User: An arginine in a loop of this LTD domain-containing protein meets a minibinder from several sides in the starting model.

The target: MFVRGFRTLFSAATAAVVLAGTAALAPLPAEAAITVVLSGIQYDPPGTDYRTNAQLNNEFFTVRNISTRPINLSGFRVLDAANHVFVFPRGYVLPGRSTVIVRTGKNRNRALTLYWNQGNYIWNNTGDTARFQTPAGKTFDTCTYTAVAGRYRVGC

The starting binder: MSEEQREINEELGEIADALDFALPNRLEALQNKAEDEGDAARADELDEQLDRLEEIYLAIQRELAQ

Folding the sequences together gives this model.
Amino acid sequence: MFVRGFRTLFSAATAAVVLAGTAALAPLPAEAAITVVLSGIQYDPPGTDYRTNAQLNNEFFTVRNISTRPINLSGFRVLDAANHVFVFPRGYVLPGRSTVIVRTGKNRNRALTLYWNQGNYIWNNTGDTARFQTPAGKTFDTCTYTAVAGRYRVGC
Amino acid sequence: MSEEQREINEELGEIADALDFALPNRLEALQNKAEDEGDAARADELDEQLDRLEEIYLAIQRELAQ
């Protein structure tokens, strides 16, 4: 049973949505853990593997906001299996129905493209798991792939 | 919703799909090449094109979310 990427959605359970307190309590739009997902990984881009910044920027992962509402992703994280961590910048808002690309190398961040600023590849050509986490470190989505000959990207 | 409006929304969706990855990836590759070659002016032009492309994508998504 071999498939492209594996995807697991976990509800982030800050769901003490709450009756409890009136004050604290607009349940955070951190219900965001429900509405943003890993959507893809490009782990083996074509071309010569010289680790130039251009080559590093052909490796990336994507995150999609599947709701119509903008979501503040400040401090949210994506990790590979080896615990390399990308942290979304403070103040970063992903608009509704939009996808952000996070490229491995270096460049200026823009509205829908962010850069991990790494000097080496992150996503293993032989297989890996991405974990999407809240700022508190709770995993709410994952995307797992294994290598398939001729494939360089996976959907989540 | 009229049949005509549905057809327009389908066309907007196809344009949005083309803007989601393929074209931004090609422009990014050209920018990386310009930077590797030391052509700062060209890299800056491509940076502005990427910004505009993302603004267009976001505008289409707002229309489709109605």

How do they fit together?

Model: That arginine, Arg110, lies against the binder's second helix, as do target Arg108 and Leu112. The first helix crosses strands bearing target Phe60, Ile101 and Arg103. All structures and outcomes here come from computation, with no affinity measured. Each variant is compared with the working design, the best so far.

User: What does Leu50Ala do to the binder?

Model: Predicted binding is reduced. Leu50, in the second helix, rests against target Arg110, and alanine is probably too short to cover the arginine's hydrocarbon stem. The variant cannot be placed reliably.

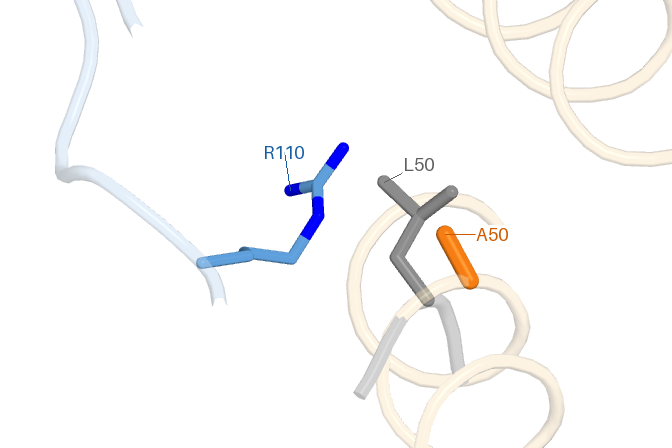
Leu50Ala beside Arg110, with the old side chain gray, the new one orange and target residues blue. Each close-up shows one of several predicted models, with close polar atoms joined by dashes; the text goes by what most predictions agree on, which may be fewer bonds.

User: And Glu28Trp + Leu58Met?

Model: The pair is predicted to be harmful. Glu28, in the first helix, lies against target Arg103 and hydrogen-bonds to Tyr115, while Leu58, in the second, touches target Pro95 and Leu112. Tryptophan may fit that polar patch poorly, but the pose is uncertain and either swap could be responsible.

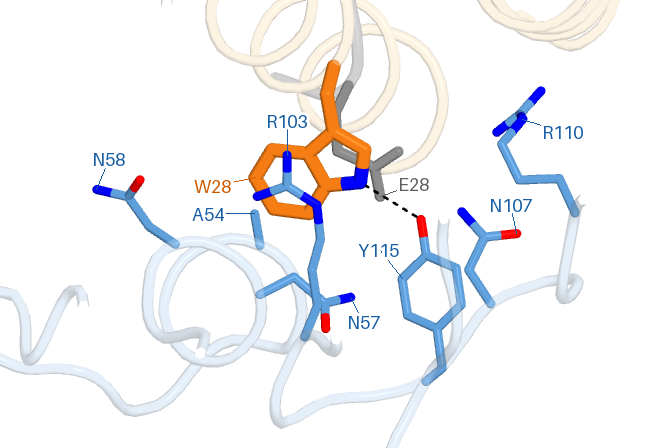
Glu28Trp with target Arg103, Asn107 and Tyr115.

User: What about Asp47Gln + Glu54Ser?

Model: Expected affinity falls sharply, with no dependable pose. In the second helix, Asp47 forms salt bridges with target Arg108 and Arg110, and Glu54 hydrogen-bonds to the backbone of target Ala111, Leu112 and Thr113. Removing both acids plausibly weakens the hold on this positively charged loop.

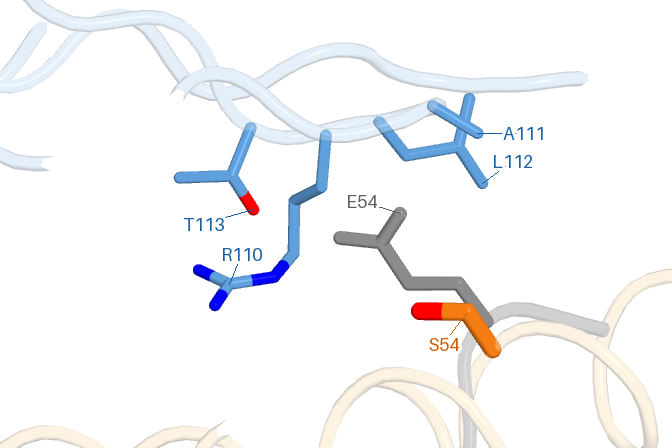
Glu54Ser, overlaid on the earlier pose, with target Arg110 through Thr113.

User: Leu50Arg + Glu54Met?

Model: Predicted binding is greatly reduced. Arginine would bring positive charge beside target Arg110, and methionine cannot replace glutamate's hydrogen bonds. Both explanations are inferences, as the binder's position is unresolved.

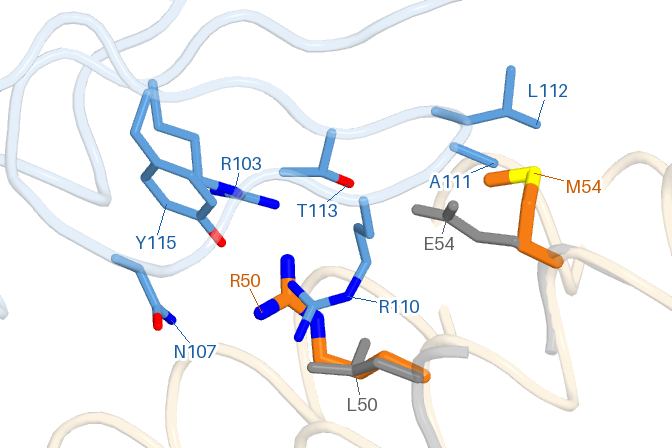
Leu50Arg + Glu54Met, overlaid on the earlier pose, near target Arg110 and Leu112.

User: What happens with Glu54Lys?

Model: Predicted binding is about unchanged. Lysine makes no lasting target contact, and the binder's Glu28 lets go of target Tyr115. However, Glu28 gains a hydrogen bond to target Thr113, binder Asp20 meets target Ser98, and the backbone of binder Asn25 bonds to target Arg103. These may compensate, so Glu54 is not indispensable. The swap is not kept.

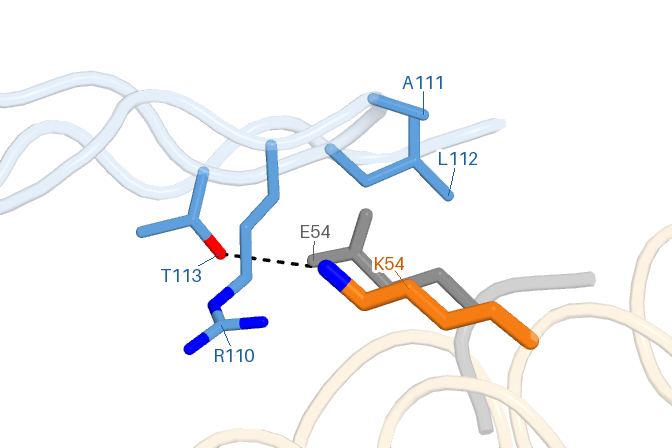
Glu54Lys with target Arg110, Ala111, Leu112 and Thr113.

User: And Gln31Tyr?

Model: It is predicted to be harmless, without being a gain. This first-helix position trades a hydrogen bond to target Asn107 for ring packing against the same residue, apparently an even exchange. Gln31 stays.

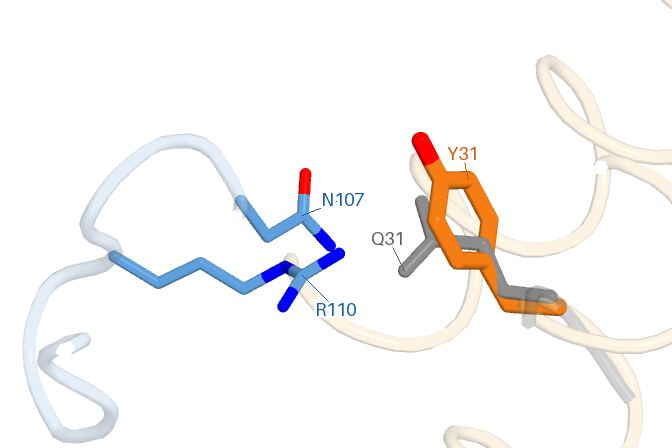
Gln31Tyr near target Asn107 and Arg110.

User: How does Phe21Tyr + Asp51Phe fare?

Model: It is expected to reduce affinity. Phe21, in the first helix, sits on target Thr62 and Ile101, while Asp51, in the second, pairs with target Arg108 and Arg110. Losing those salt bridges or burying a hydroxyl could be costly, but no trustworthy pose emerges.

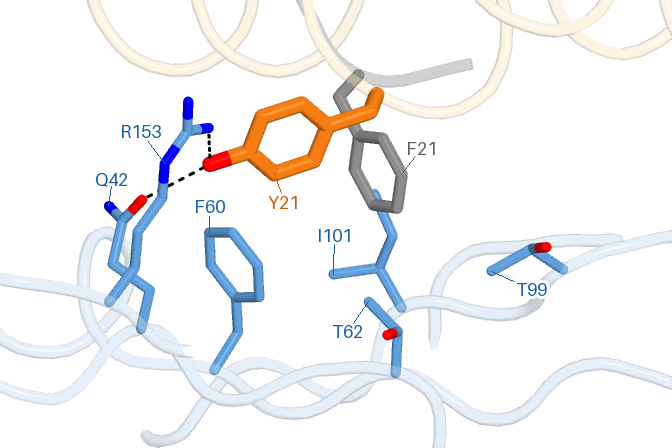
Phe21Tyr among target Phe60, Thr62 and Ile101.

User: Glu54Trp?

Model: This is predicted to be very harmful, and the placement is doubtful. Lost hydrogen bonds cannot be the whole reason, since lysine loses them too. The rigid, bulky ring may be harder to accommodate beside target Arg110 and Leu112.

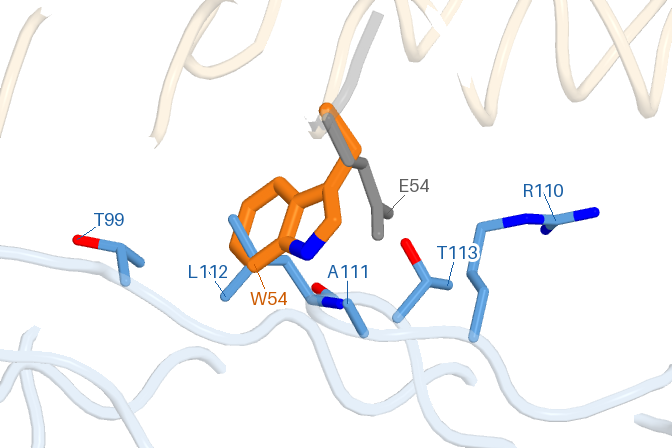
Glu54Trp, overlaid on the earlier pose, with target Arg110, Leu112 and Thr113.

User: What about Glu28Gln?

Model: Predicted binding is reduced, with no clear pose. Glutamine keeps nearly the same shape but is neutral, suggesting that negative charge matters next to target Arg103.

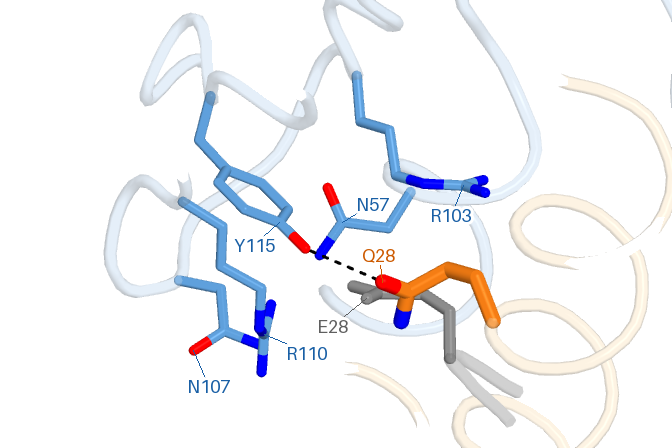
Glu28Gln with target Arg103 and Tyr115.

User: And Asn32His?

Model: Predicted binding is greatly improved. Asn32, in the first helix, touches Ala54 on a target helix. Histidine keeps that contact and adds a hydrogen bond to target Asn57, probably because its ring reaches farther. This becomes the working design.

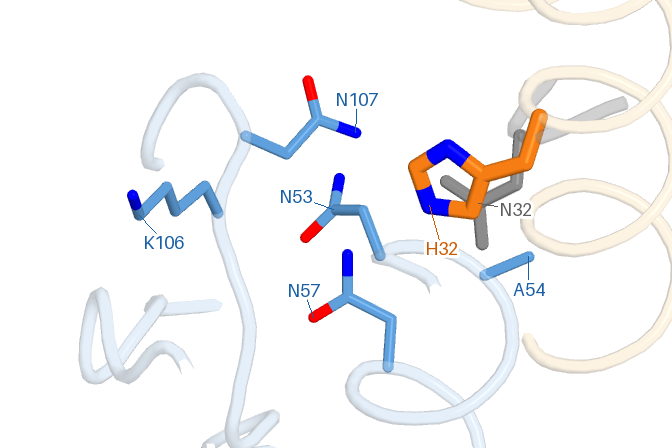
Asn32His beside target Ala54 and Asn57.

User: From there, Gln31Asp + His32Glu?

Model: Expected affinity drops steeply. The swaps replace the binder's hydrogen-bonding partners for target Asn107 and Asn57 with adjacent acids, which might repel each other and binder Glu28. The model is too uncertain to show this or to separate their effects.

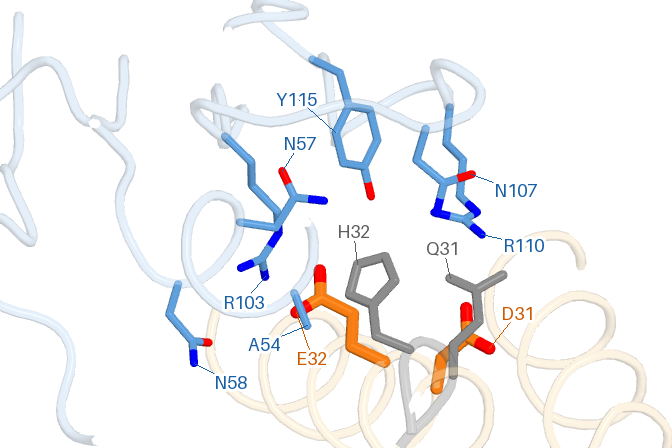
Gln31Asp + His32Glu near target Ala54, Asn57 and Asn107.

User: Asn25Ser + Gln61Tyr?

Model: Together they are expected to enhance affinity. In the first helix, serine keeps the hydrogen bond to target Arg103 but gives up contact with Phe60. In the second, Gln61 only grazes target Arg97 and Ser98, whereas tyrosine settles against both and Leu112. Binder Tyr57 loses its contacts there, while binder Asp20 and Leu64 engage target Thr99 and Arg97, respectively. The broader ring may help, though neither swap appears alone. Both are carried forward.

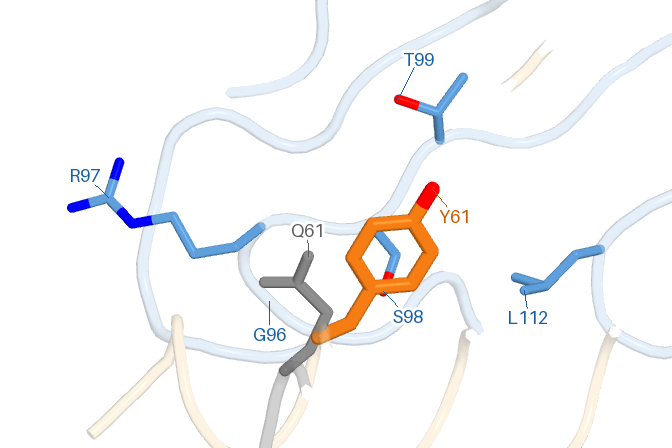
Gln61Tyr with target Arg97, Ser98 and Leu112.

User: What does Glu28His + Glu54Ala do?

Model: Predicted binding is much reduced, and the binder has no convincing placement. In the working design, Glu28 forms a salt bridge with target Arg103 and hydrogen-bonds to Asn107 and Tyr115. Histidine lacks its charge and alanine lacks Glu54's reach to the target backbone, so both helices probably lose support.

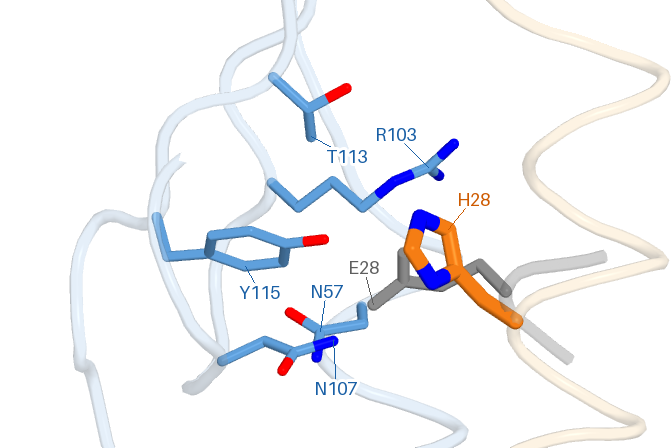
Glu28His, overlaid on the earlier pose, with target Arg103, Asn107 and Tyr115.

User: And Glu28Arg + Asp51Ser?

Model: The combination is predicted to be strongly harmful, and the binder adopts another pose. Arg28 lies against target Arg103, bringing like charges together. Ser51 trades the salt bridges with target Arg108 and Arg110 for contact with Leu112 and a hydrogen bond to Thr99's backbone. Poorer charge pairing is the likely cause.

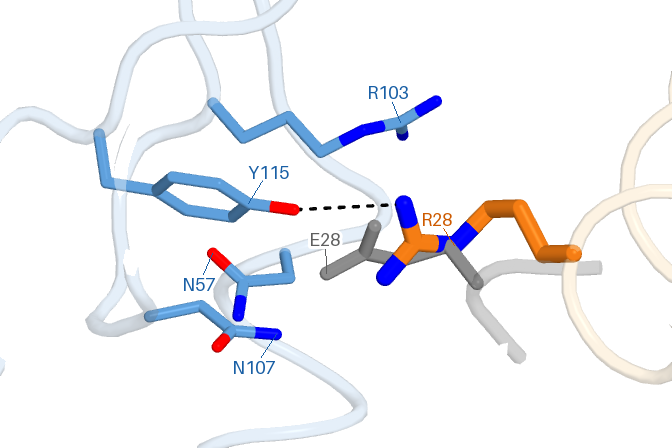
Glu28Arg near target Arg103 and Tyr115.

User: Phe21Ile + Pro24Asn?

Model: Predicted binding is improved. In the first helix, Phe21 by now touches target Phe60, Thr62 and Arg153, whereas isoleucine nestles against Phe60 and Ile101. Asn24 keeps proline's contact with target Ile101 and adds hydrogen bonds to Arg103 and Thr113. Binder Asp17 also replaces Asp20 against target Thr99. The added bonds, the new packing or a more regular helix without proline could each contribute. Both swaps join the working design.

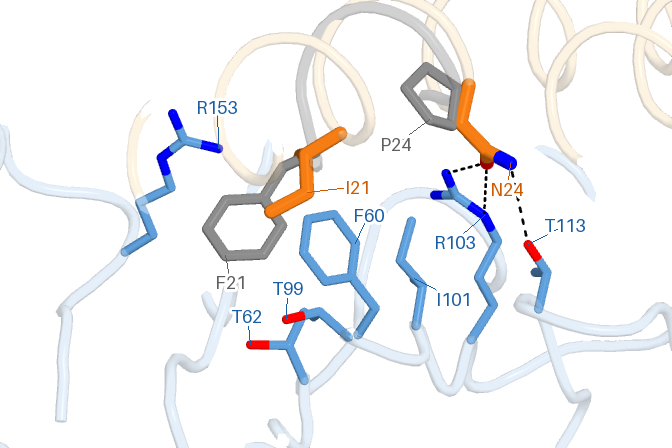
Phe21Ile + Pro24Asn with target Phe60, Ile101, Arg103 and Thr113.

User: What about Glu14Ser + Leu58Tyr?

Model: These are expected to reduce affinity. Glu14, in the first helix, only brushes target Arg64, and serine makes no persistent contact. Tyr58 keeps leucine's contact with target Leu112 and adds Pro95. The contacts do not readily explain the decline, and neither swap is kept.

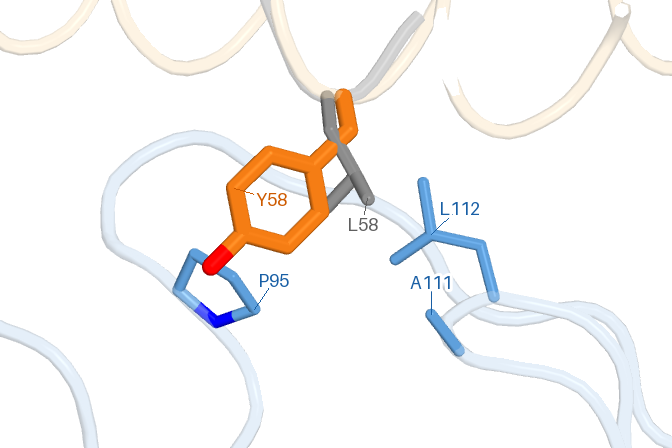
Leu58Tyr near target Pro95 and Leu112.

User: Which design comes out best overall?

Model: The one carrying Phe21Ile + Pro24Asn + Asn25Ser + Asn32His + Gln61Tyr. Its modelled interface is confident, and predicted binding is greatly improved over the start.

Its sequence: MSEEQREINEELGEIADALDIALNSRLEALQHKAEDEGDAARADELDEQLDRLEEIYLAIYRELAQ

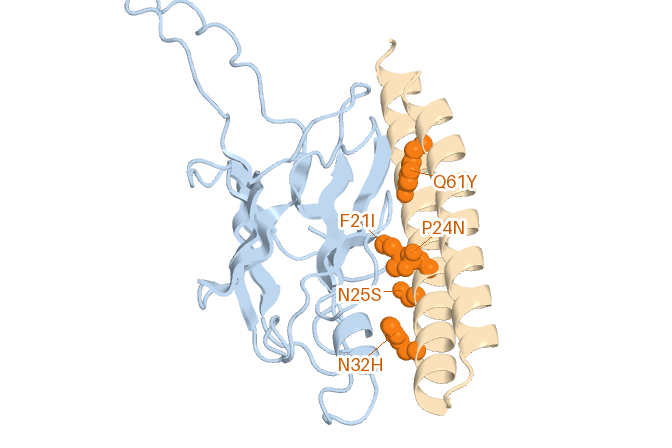
The final complex, with the target pale blue, the binder pale orange and changed side chains as orange spheres.

User: So what does this target want from a binder?

Model: The predictions favor acids facing its arginines: binder Glu28 at Arg103, and Asp47 and Asp51 at Arg108 and Arg110. Binder Asp17 also pairs with target Arg64 in the final model. Of these, only Glu28 is swapped alone.

They also favor polar side chains that reach a hydrogen-bonding partner, most clearly binder His32 at target Asn57. Binder Asn24 and Ser25 meet target Arg103, and Glu54 holds the backbone around target Leu112. For packing, the preferred design uses Ile21 on target Phe60 and Ile101, Leu50 on Arg110, Leu58 on Leu112, and Tyr61 across Arg97, Ser98 and Leu112.

Binder position 31 tolerates tyrosine and position 54 tolerates lysine. The predictions argue against removing the charge at 28, shrinking 50 to alanine or putting tryptophan at 54. Less certainly, because the swaps come in pairs, they disfavor arginine at 28 or 50 and acids at both 31 and 32.